# Substitutions in a minibinder against a Malpighiales C2 domain-containing protein

The target is a C2 domain-containing protein from Malpighiales.

Target sequence: MDCELQRTIKKKRISKDKDYDIDLLVSIHDADGLDNPTRYPSIKARIYRVVFWVHPNDAYATDVVAGLPNPAWNIMKHIIKLDQSKNFRFLFVEVLRAGPPGFAPDPGTSTGMTLVGRVRIPLPKVSEQKGGRYGLVRLEGDGYRAEGHISVTLEMIKKEKKKMKEDHYV

Starting binder sequence: MTIAEFLLESVKEYGEDAKGMKSVLEKIENSESLSEEKKKKLLRILADIWLTGATDEDYKKIAKMVN

Structure prediction before any mutation:
Amino acid sequence: MDCELQRTIKKKRISKDKDYDIDLLVSIHDADGLDNPTRYPSIKARIYRVVFWVHPNDAYATDVVAGLPNPAWNIMKHIIKLDQSKNFRFLFVEVLRAGPPGFAPDPGTSTGMTLVGRVRIPLPKVSEQKGGRYGLVRLEGDGYRAEGHISVTLEMIKKEKKKMKEDHYV
Amino acid sequence: MTIAEFLLESVKEYGEDAKGMKSVLEKIENSESLSEEKKKKLLRILADIWLTGATDEDYKKIAKMVN
Repeated sequence: MDCELQRTIKKKRISKDKDYDIDLLVSIHDADGLDNPTRYPSIKARIYRVVFWVHPNDAYATDVVAGLPNPAWNIMKHIIKLDQSKNFRFLFVEVLRAGPPGFAPDPGTSTGMTLVGRVRIPLPKVSEQKGGRYGLVRLEGDGYRAEGHISVTLEMIKKEKKKMKEDHYV
Repeated sequence: MTIAEFLLESVKEYGEDAKGMKSVLEKIENSESLSEEKKKKLLRILADIWLTGATDEDYKKIAKMVN
């Protein structure tokens, strides 16, 4: 009666915060079409880093790699633990170009790196994997331009919490 | 392509996930007190936070700059 209704309500209300942990596996493969040499012939060092995050205060960065012609980071299944108390729907990705070796960071950039492009990638559904080649967006002045692509694979893994079961069929 | 056009396409593509950005975009575009230069500046800021994962608080801050 009342206890059974409460159990049914709890079961129907399965809170992912209580029953599951969710991991996002992020693979950053490579990019192409960055800083077109015809459009940017004066770029001397074509060395690129990717920064990515789901929550802005918890960003992850690759090492820098040379991109002549195409950088490949080959990051495989980097784990981001998702906090289900927050609304996470996207992975945000930035591609940055490093300054020439041996130069101090430009005061106008916090790391001496130039923003090449960004993309927001929808997270797959739980227990799904989705790979793709995503177009990057570069904002310049009051305009916007497509700026190459980045190849990324995302996988959502549902993990049961350590507590075990109470059989609740029921 | 302008930043405003990019944001409008994003509203079409993302639906409810773009609701906060859409609200601010409409306030900027419908303002009668902002100059065109100020609108462009605010649109750039809006696009930057949209592309980096803005919170509702971030959108509220920009909306206050419109008024």

All structures and binding effects described here are computed predictions, not experimental measurements.

1. The first mutant applies Ile3Val, Arg44Lys, Asp48Glu and Leu51Val to the starting binder, the initial reference. Ile3 lies against target Asp142 and Gly143, Arg44 hydrogen-bonds to the target Gly141 backbone, Asp48 pairs with target Arg118, and Leu51 rests on target Arg118 and Leu139. The calculation strongly disfavors the mutant. No reliable binding mode emerges, suggesting that even conservative substitutions, taken together, can spoil the fit.

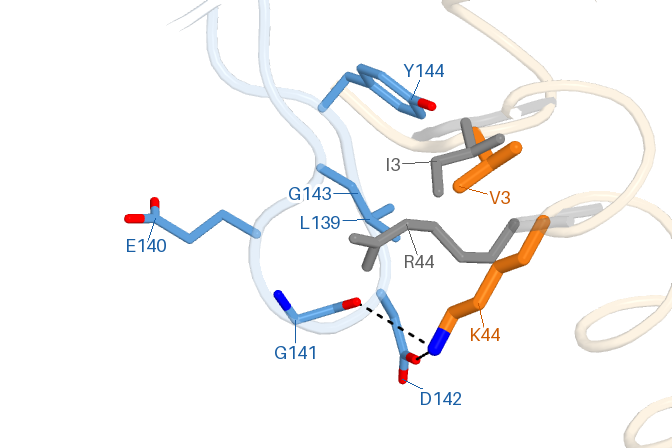
Ile3Val and Arg44Lys near target Leu139 to Tyr144, with old side chains gray, new ones orange and target residues blue. Only one of the repeated predictions is pictured each time, with dashes for its possible hydrogen bonds; the text follows the consensus of the predictions, so the two can differ.

2. Thr52Ser removes a methyl group from a helix 3 residue that contacts target Trp53 and Arg118. Predicted binding is improved, and this mutant becomes the reference. Ser52 keeps the hydrogen bond from its backbone to target Trp53 but loses the packing. That packing seems dispensable here, although the contacts do not explain the gain.

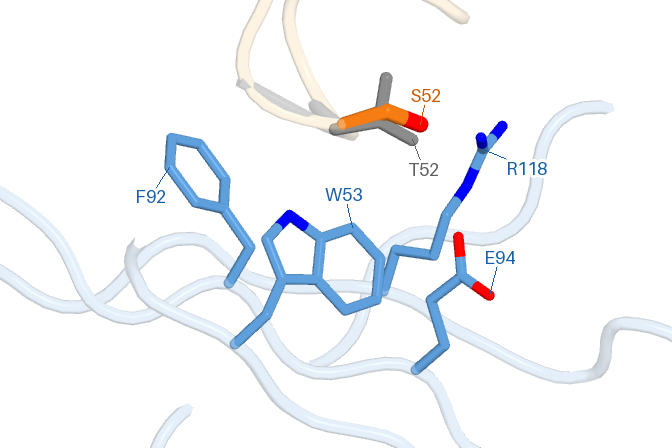
Thr52Ser with target Trp53, Phe92, Glu94 and Arg118.

3. Phe6Tyr, Ala47Gly and Leu51Lys are combined. Phe6 sits against target Val137 and Tyr144, Ala47 grazes target Leu139, and Leu51 covers target Arg118 and Leu139. Predicted affinity falls sharply. The model cannot place the binder with confidence. Lysine would bring positive charge beside target Arg118, and glycine tends to loosen helices, but their effects are not separated.

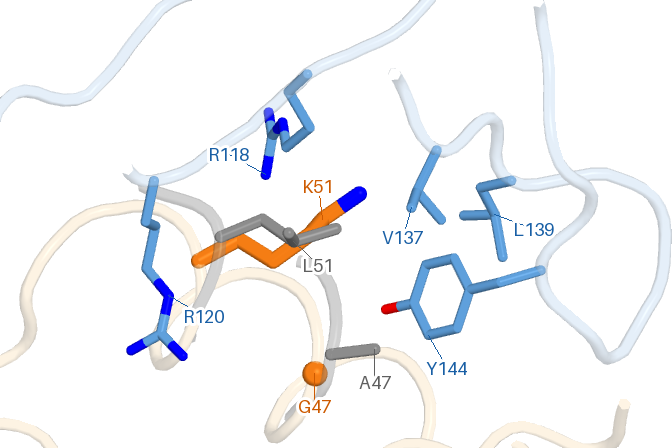
Leu51Lys and Ala47Gly with target Arg118, Val137 and Leu139.

4. Met1Glu, Lys40Glu and Ala47Met replace residues that, respectively, lie on target Tyr144, form a salt bridge with target Asp142 and brush target Leu139. The mutant is predicted to bind far more weakly. Its placement is uncertain. One plausible contributor is the charge reversal at position 40, which would turn attraction to target Asp142 into repulsion.

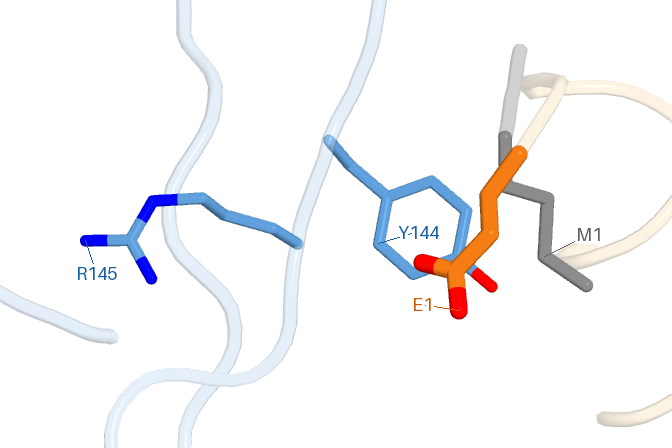
Met1Glu with target Tyr144 and Arg145.

5. This mutant carries Ile3Pro, Arg44Lys and Asp48Val. Ile3 contacts the target's Asp142–Gly143 turn. Arg44 touches target Leu139 and Gly141 and lies near the like-charged target Arg118, the salt-bridge partner of Asp48. The modelled interface deteriorates greatly. The binder docks differently: Pro3 has no lasting contact, Lys44 only skims target Tyr144, and Val48 meets target Val137 and Tyr144. Losing several polar anchors together probably frees it to shift.

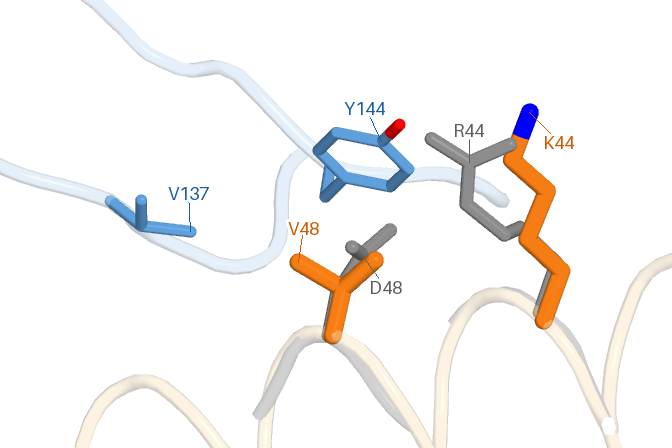
Asp48Val and Arg44Lys with target Val137 and Tyr144, the two binders superimposed.

6. Thr55Ser alters a binder loop residue with no persistent target contact. Predicted binding is essentially unchanged, and the reference stays. Ser55 also remains clear of the target, so the lost methyl group presumably matters little.

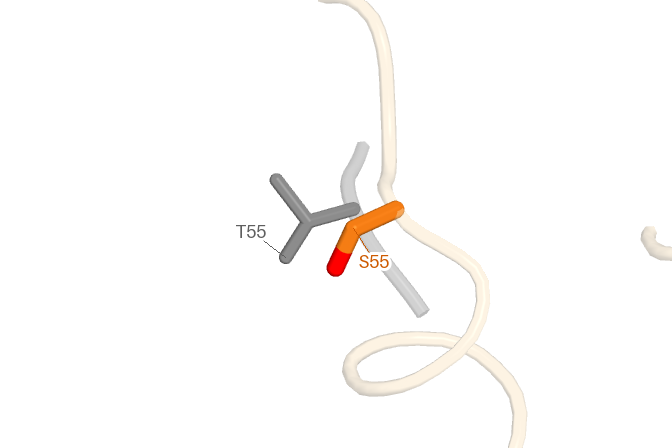
Thr55Ser, with no target residue near enough to draw.

7. Tyr14Met, Leu51Ile and Ser52Asn are made together. Tyr14 lies on target Phe90 and Arg120 and hydrogen-bonds to the latter's backbone. Leu51 contacts target Arg118 and Leu139, while the Ser52 backbone bonds to target Trp53. The combination is heavily disfavored by the calculation. No dependable complex is obtained. Losing the flat ring at 14 or moving the side-chain branch at 51 could each disturb packing, and Asn52 may also contribute.

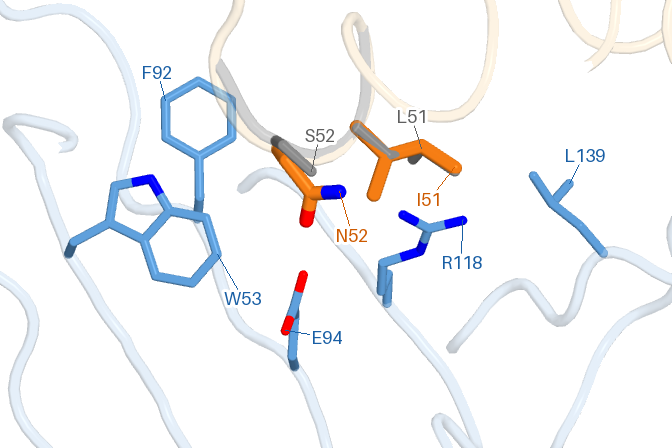
Leu51Ile and Ser52Asn, overlaid on the reference complex, with target Trp53, Arg118 and Leu139.

8. Phe6Ile, Tyr14Phe and Asp48Ser affect the binder's contacts with target Val137 and Tyr144, with target Phe90 and Arg120, and with target Arg118, in that order. Predicted binding is greatly reduced. The binder finds no well-defined position. Serine cannot form a salt bridge and isoleucine lacks a broad aromatic face, which may matter more than the hydroxyl lost at 14.

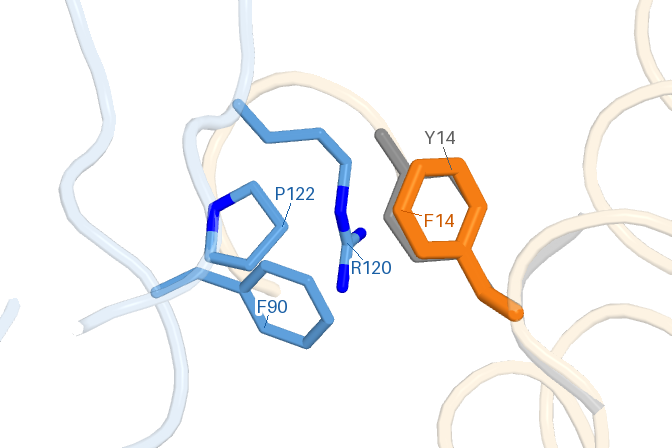
Tyr14Phe, overlaid on the reference complex, with target Phe90, Arg120 and Pro122.

9. Glu5Asp, Ser33Lys, Ser52Thr and Ile62Val are introduced. Of the old residues, only Ser52 engages the target steadily, through its backbone bond to target Trp53. Predicted affinity rises, and all four substitutions pass into the new reference. Thr52 keeps that bond and again packs against target Trp53, Asp5 lightly touches target Tyr144, and Lys33 and Val62 remain off the interface. Since the reverse substitution at 52 is favored in mutant 2, the gain cannot simply be assigned to threonine.

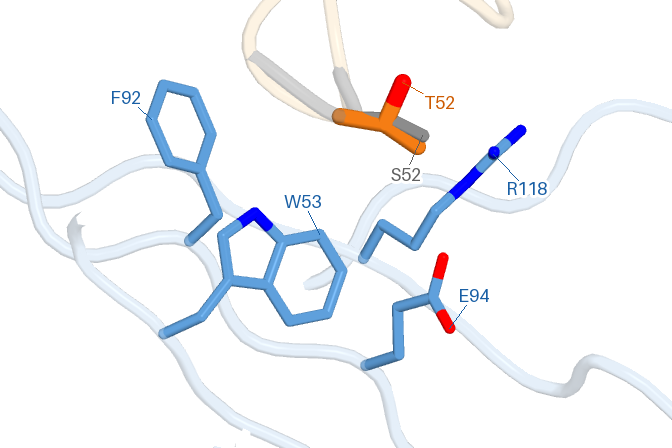
Ser52Thr with target Trp53, Phe92, Glu94 and Arg118.

10. Asp17Ala, Ala47Asp, Leu51Trp and Gly53His form the next mutant. Asp17 pairs with target Arg89 and touches target Phe90. Ala47 and Leu51 adjoin target Leu139, and Gly53 just reaches target Pro56 and Phe92. The calculation disfavors this set by a wide margin. The docking is unresolved. Likely burdens include a lost salt bridge, a charge beside a nonpolar residue and added bulk at the interface.

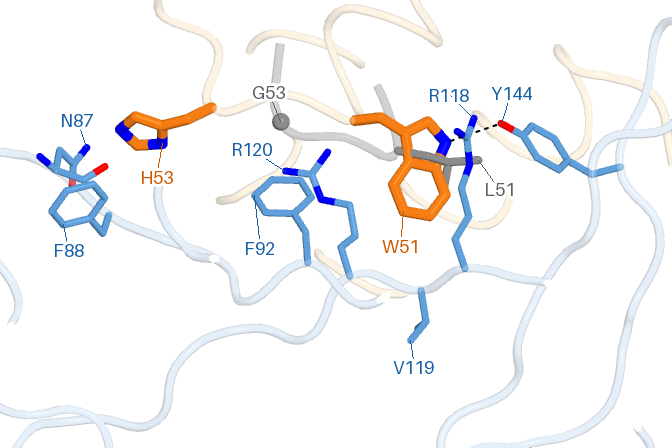
Leu51Trp and Gly53His with target Phe92, Arg118 and Arg120.

11. Lys60Glu reverses a charge on helix 4, at a position without sustained target contact. The modelled interface is about as good as before, so the substitution is not kept. Glu60 likewise has no partner on the target, which probably explains the indifference to charge.

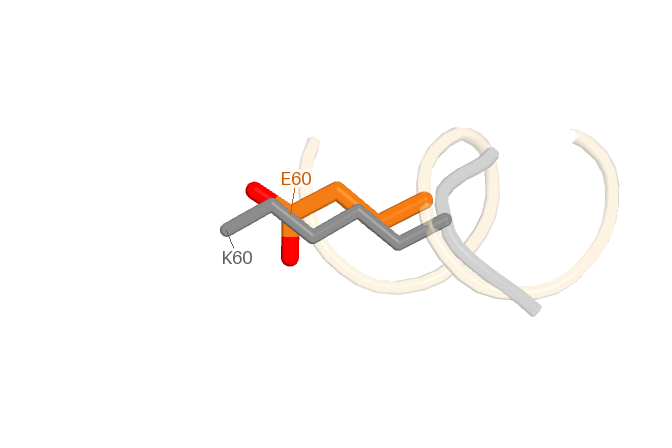
Lys60Glu, with no target residue within drawing range.

12. Gly53Val adds a branched side chain to the binder loop that passes lightly over target Pro56 and Phe92. Predicted affinity drops steeply. Val53 packs against target Pro56, and binder Thr52 gains contact with target Arg118, so the loss occurs despite added contacts. The loop may need glycine's small size or its unusual range of backbone angles.

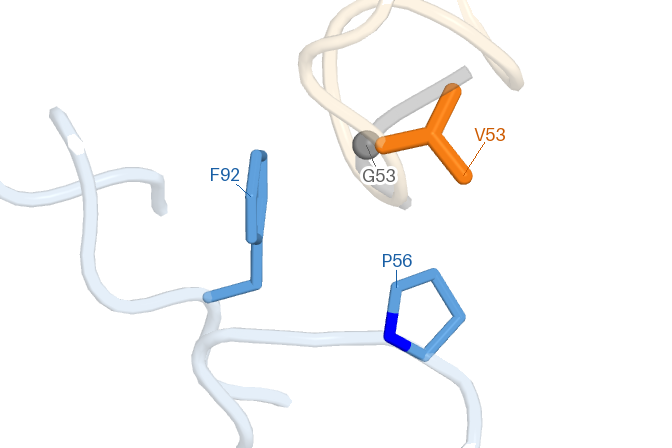
Gly53Val with target Pro56 and Phe92.

13. Val11Ala, Tyr14Phe and Ile45Ala are combined. Only Tyr14 holds a steady contact, packing on target Phe90 and Arg120 and bonding to the Arg120 backbone. Predicted binding stays about level, and the reference is retained. Phe14 preserves the packing without the hydrogen bond, and neither alanine engages the target. The ring therefore appears more important than its hydroxyl.

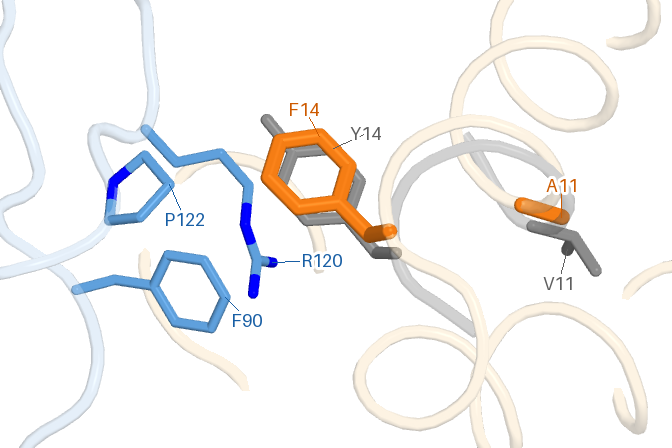
Tyr14Phe and Val11Ala with target Phe90, Arg120 and Pro122.

14. Leu8Lys accompanies Tyr14Phe and Ile45Ala. Leu8 and Ile45 lie off the interface, while Tyr14 meets target Phe90 and Arg120. The calculation shows no clear preference, and none of these substitutions is adopted. Phe14 again keeps both packing partners, and Lys8 and Ala45 make no lasting contact, supporting the inference that the hydroxyl is optional.

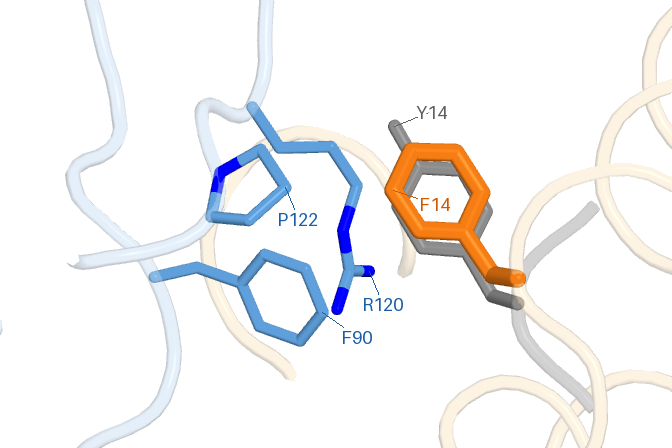
Tyr14Phe beside target Phe90, Arg120 and Pro122.

15. Ala47Val enlarges a helix 3 residue that only just meets target Leu139. This mutant is predicted to bind much more weakly. Val47 packs against that leucine, but Ile3 loses its backbone hydrogen bond with target Asp142, and Tyr14 loses its packing on target Arg120. The branched side chain may act as a wedge, displacing contacts elsewhere.

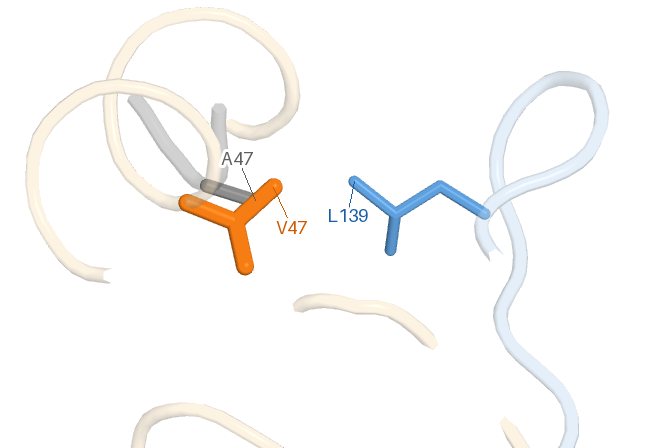
Ala47Val with target Leu139.

16. Asp17Trp, Asp48His, Leu51Ala and Gly53Ala are applied together. The aspartates form salt bridges with target Arg89 and Arg118, respectively. Leu51 rests on target Arg118 and Leu139, and Gly53 skirts target Pro56 and Phe92. The modelled interface deteriorates severely. No trustworthy arrangement is found, plausibly because both arginines lose their acidic partners while the nonpolar contact at 51 shrinks.

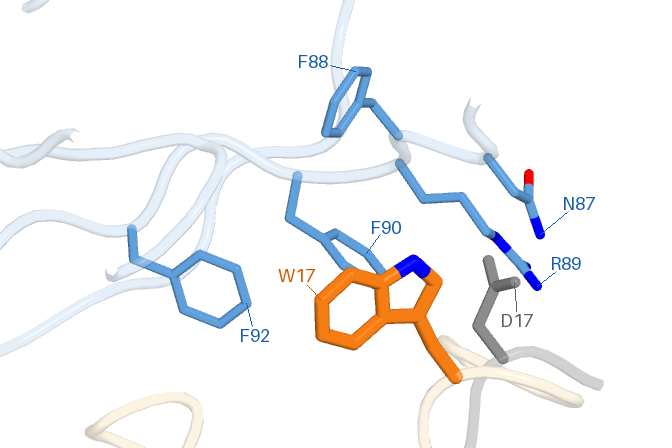
Asp17Trp with target Phe88, Arg89, Phe90 and Phe92.

17. Asp5Ser joins Arg44Lys, Ala47Pro and Asp48Asn. Asp5 grazes target Tyr144, Arg44 contacts target Leu139 and Gly141, Ala47 borders target Leu139, and Asp48 pairs with target Arg118. Predicted binding is reduced by a large margin. The binder's orientation is left undetermined. Proline could kink helix 3 and asparagine lacks the charge for a salt bridge, though neither is tested alone.

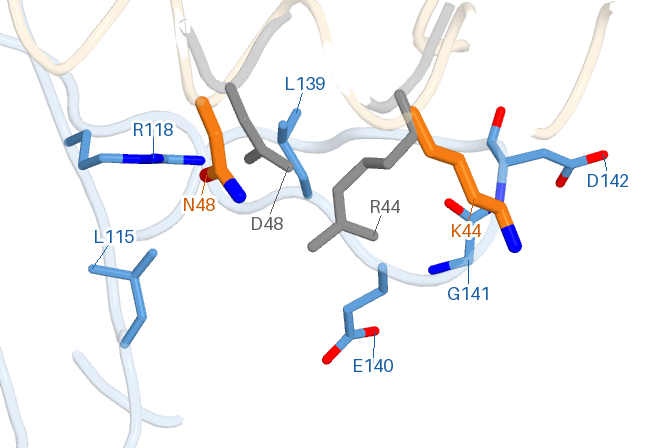
Arg44Lys and Asp48Asn, overlaid on the reference complex, with target Arg118, Leu139 and Gly141.

18. This mutant carries Ser10Gln, Tyr14Phe and Glu29Ile. Ser10 and Glu29 have no regular target partner, whereas Tyr14 contacts target Phe90 and Arg120. It is predicted to bind more tightly and becomes the reference. Phe14 now also reaches target Pro122, Gln10 brushes target Arg120, and Ile29 stays off the interface. Broader packing may help, but mutants 13 and 14 contain Phe14 without a gain, so it cannot take sole credit.

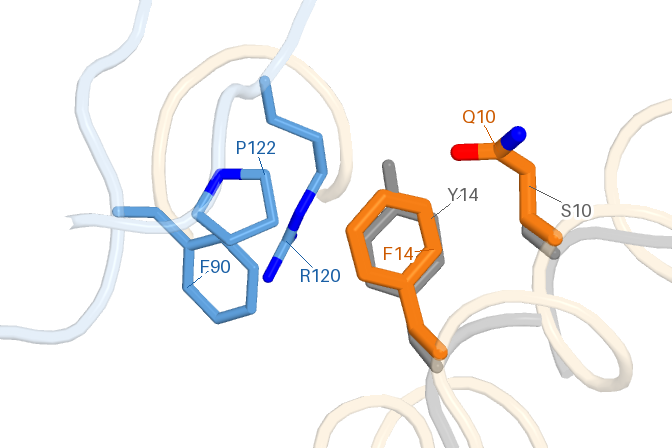
Tyr14Phe and Ser10Gln with target Phe90, Arg120 and Pro122.

19. Ile3His replaces the helix 1 residue that lies on target Asp142 and Gly143 and shares a backbone hydrogen bond with Asp142. Predicted affinity falls, and the reference stands. His3 keeps the packing and adds target Leu139, which binder Ala47 also meets more fully. The original backbone bond gives way to bonds with the backbones of target Gly141 and Gly143, an exchange that may suit this turn less well.

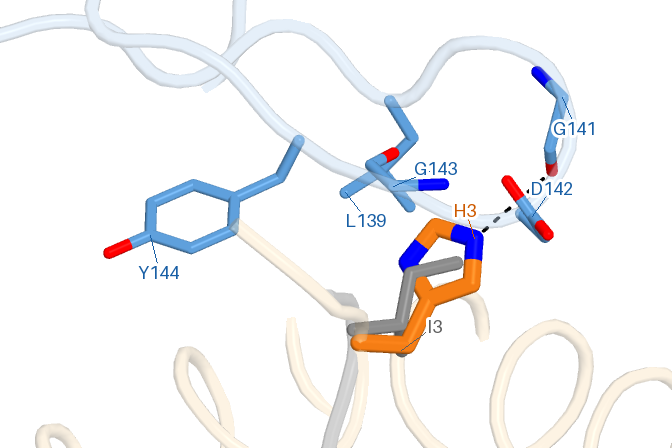
Ile3His with target Leu139 and Gly141 to Tyr144.

Mutant 18 is the best design overall, with a confidently modelled interface and predicted binding far better than at the start. It carries Glu5Asp, Ser10Gln, Tyr14Phe, Glu29Ile, Ser33Lys and Ile62Val, with position 52 back to threonine.

Final binder sequence: MTIADFLLEQVKEFGEDAKGMKSVLEKIINSEKLSEEKKKKLLRILADIWLTGATDEDYKKVAKMVN

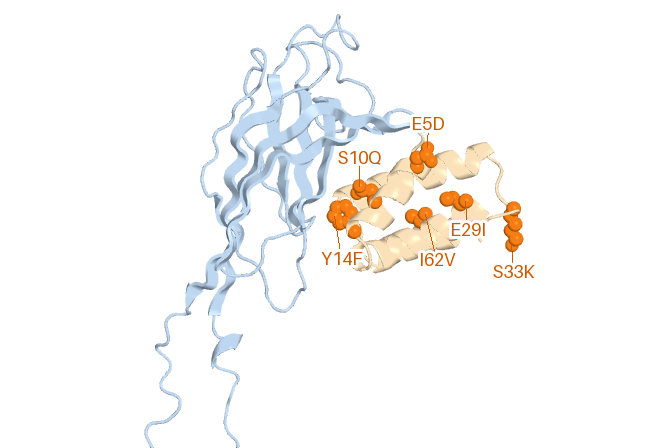
The final complex, with the target pale blue, the binder pale orange and side chains that differ from the start as orange spheres.

The predictions favor a binder that covers the target's exposed strands with nonpolar side chains and complements the surrounding charges. Binder Phe6 and Leu51 cover the target patch of Val137, Leu139 and Tyr144, while an aromatic ring at 14, with no need for a hydroxyl, lies on target Phe90 and Arg120. Binder Trp50 also packs against that arginine. Acidic residues at 17 and 48 pair with target Arg89 and Arg118, and Lys40 pairs with target Asp142. Binder Met1, Ile3, Glu9 and Arg44 hold the target's Gly141–Tyr144 segment through hydrogen bonds, and either serine or threonine at 52 maintains the bond to target Trp53. Support for most of these positions comes from modelled contacts and combined substitutions, so their individual weights are uncertain.

The calculation favors keeping Ala47 and Gly53 small and retaining isoleucine over histidine at 3. It disfavors valine at 47 or 53, despite the added packing, and every tested combination that removes a salt bridge or replaces Leu51.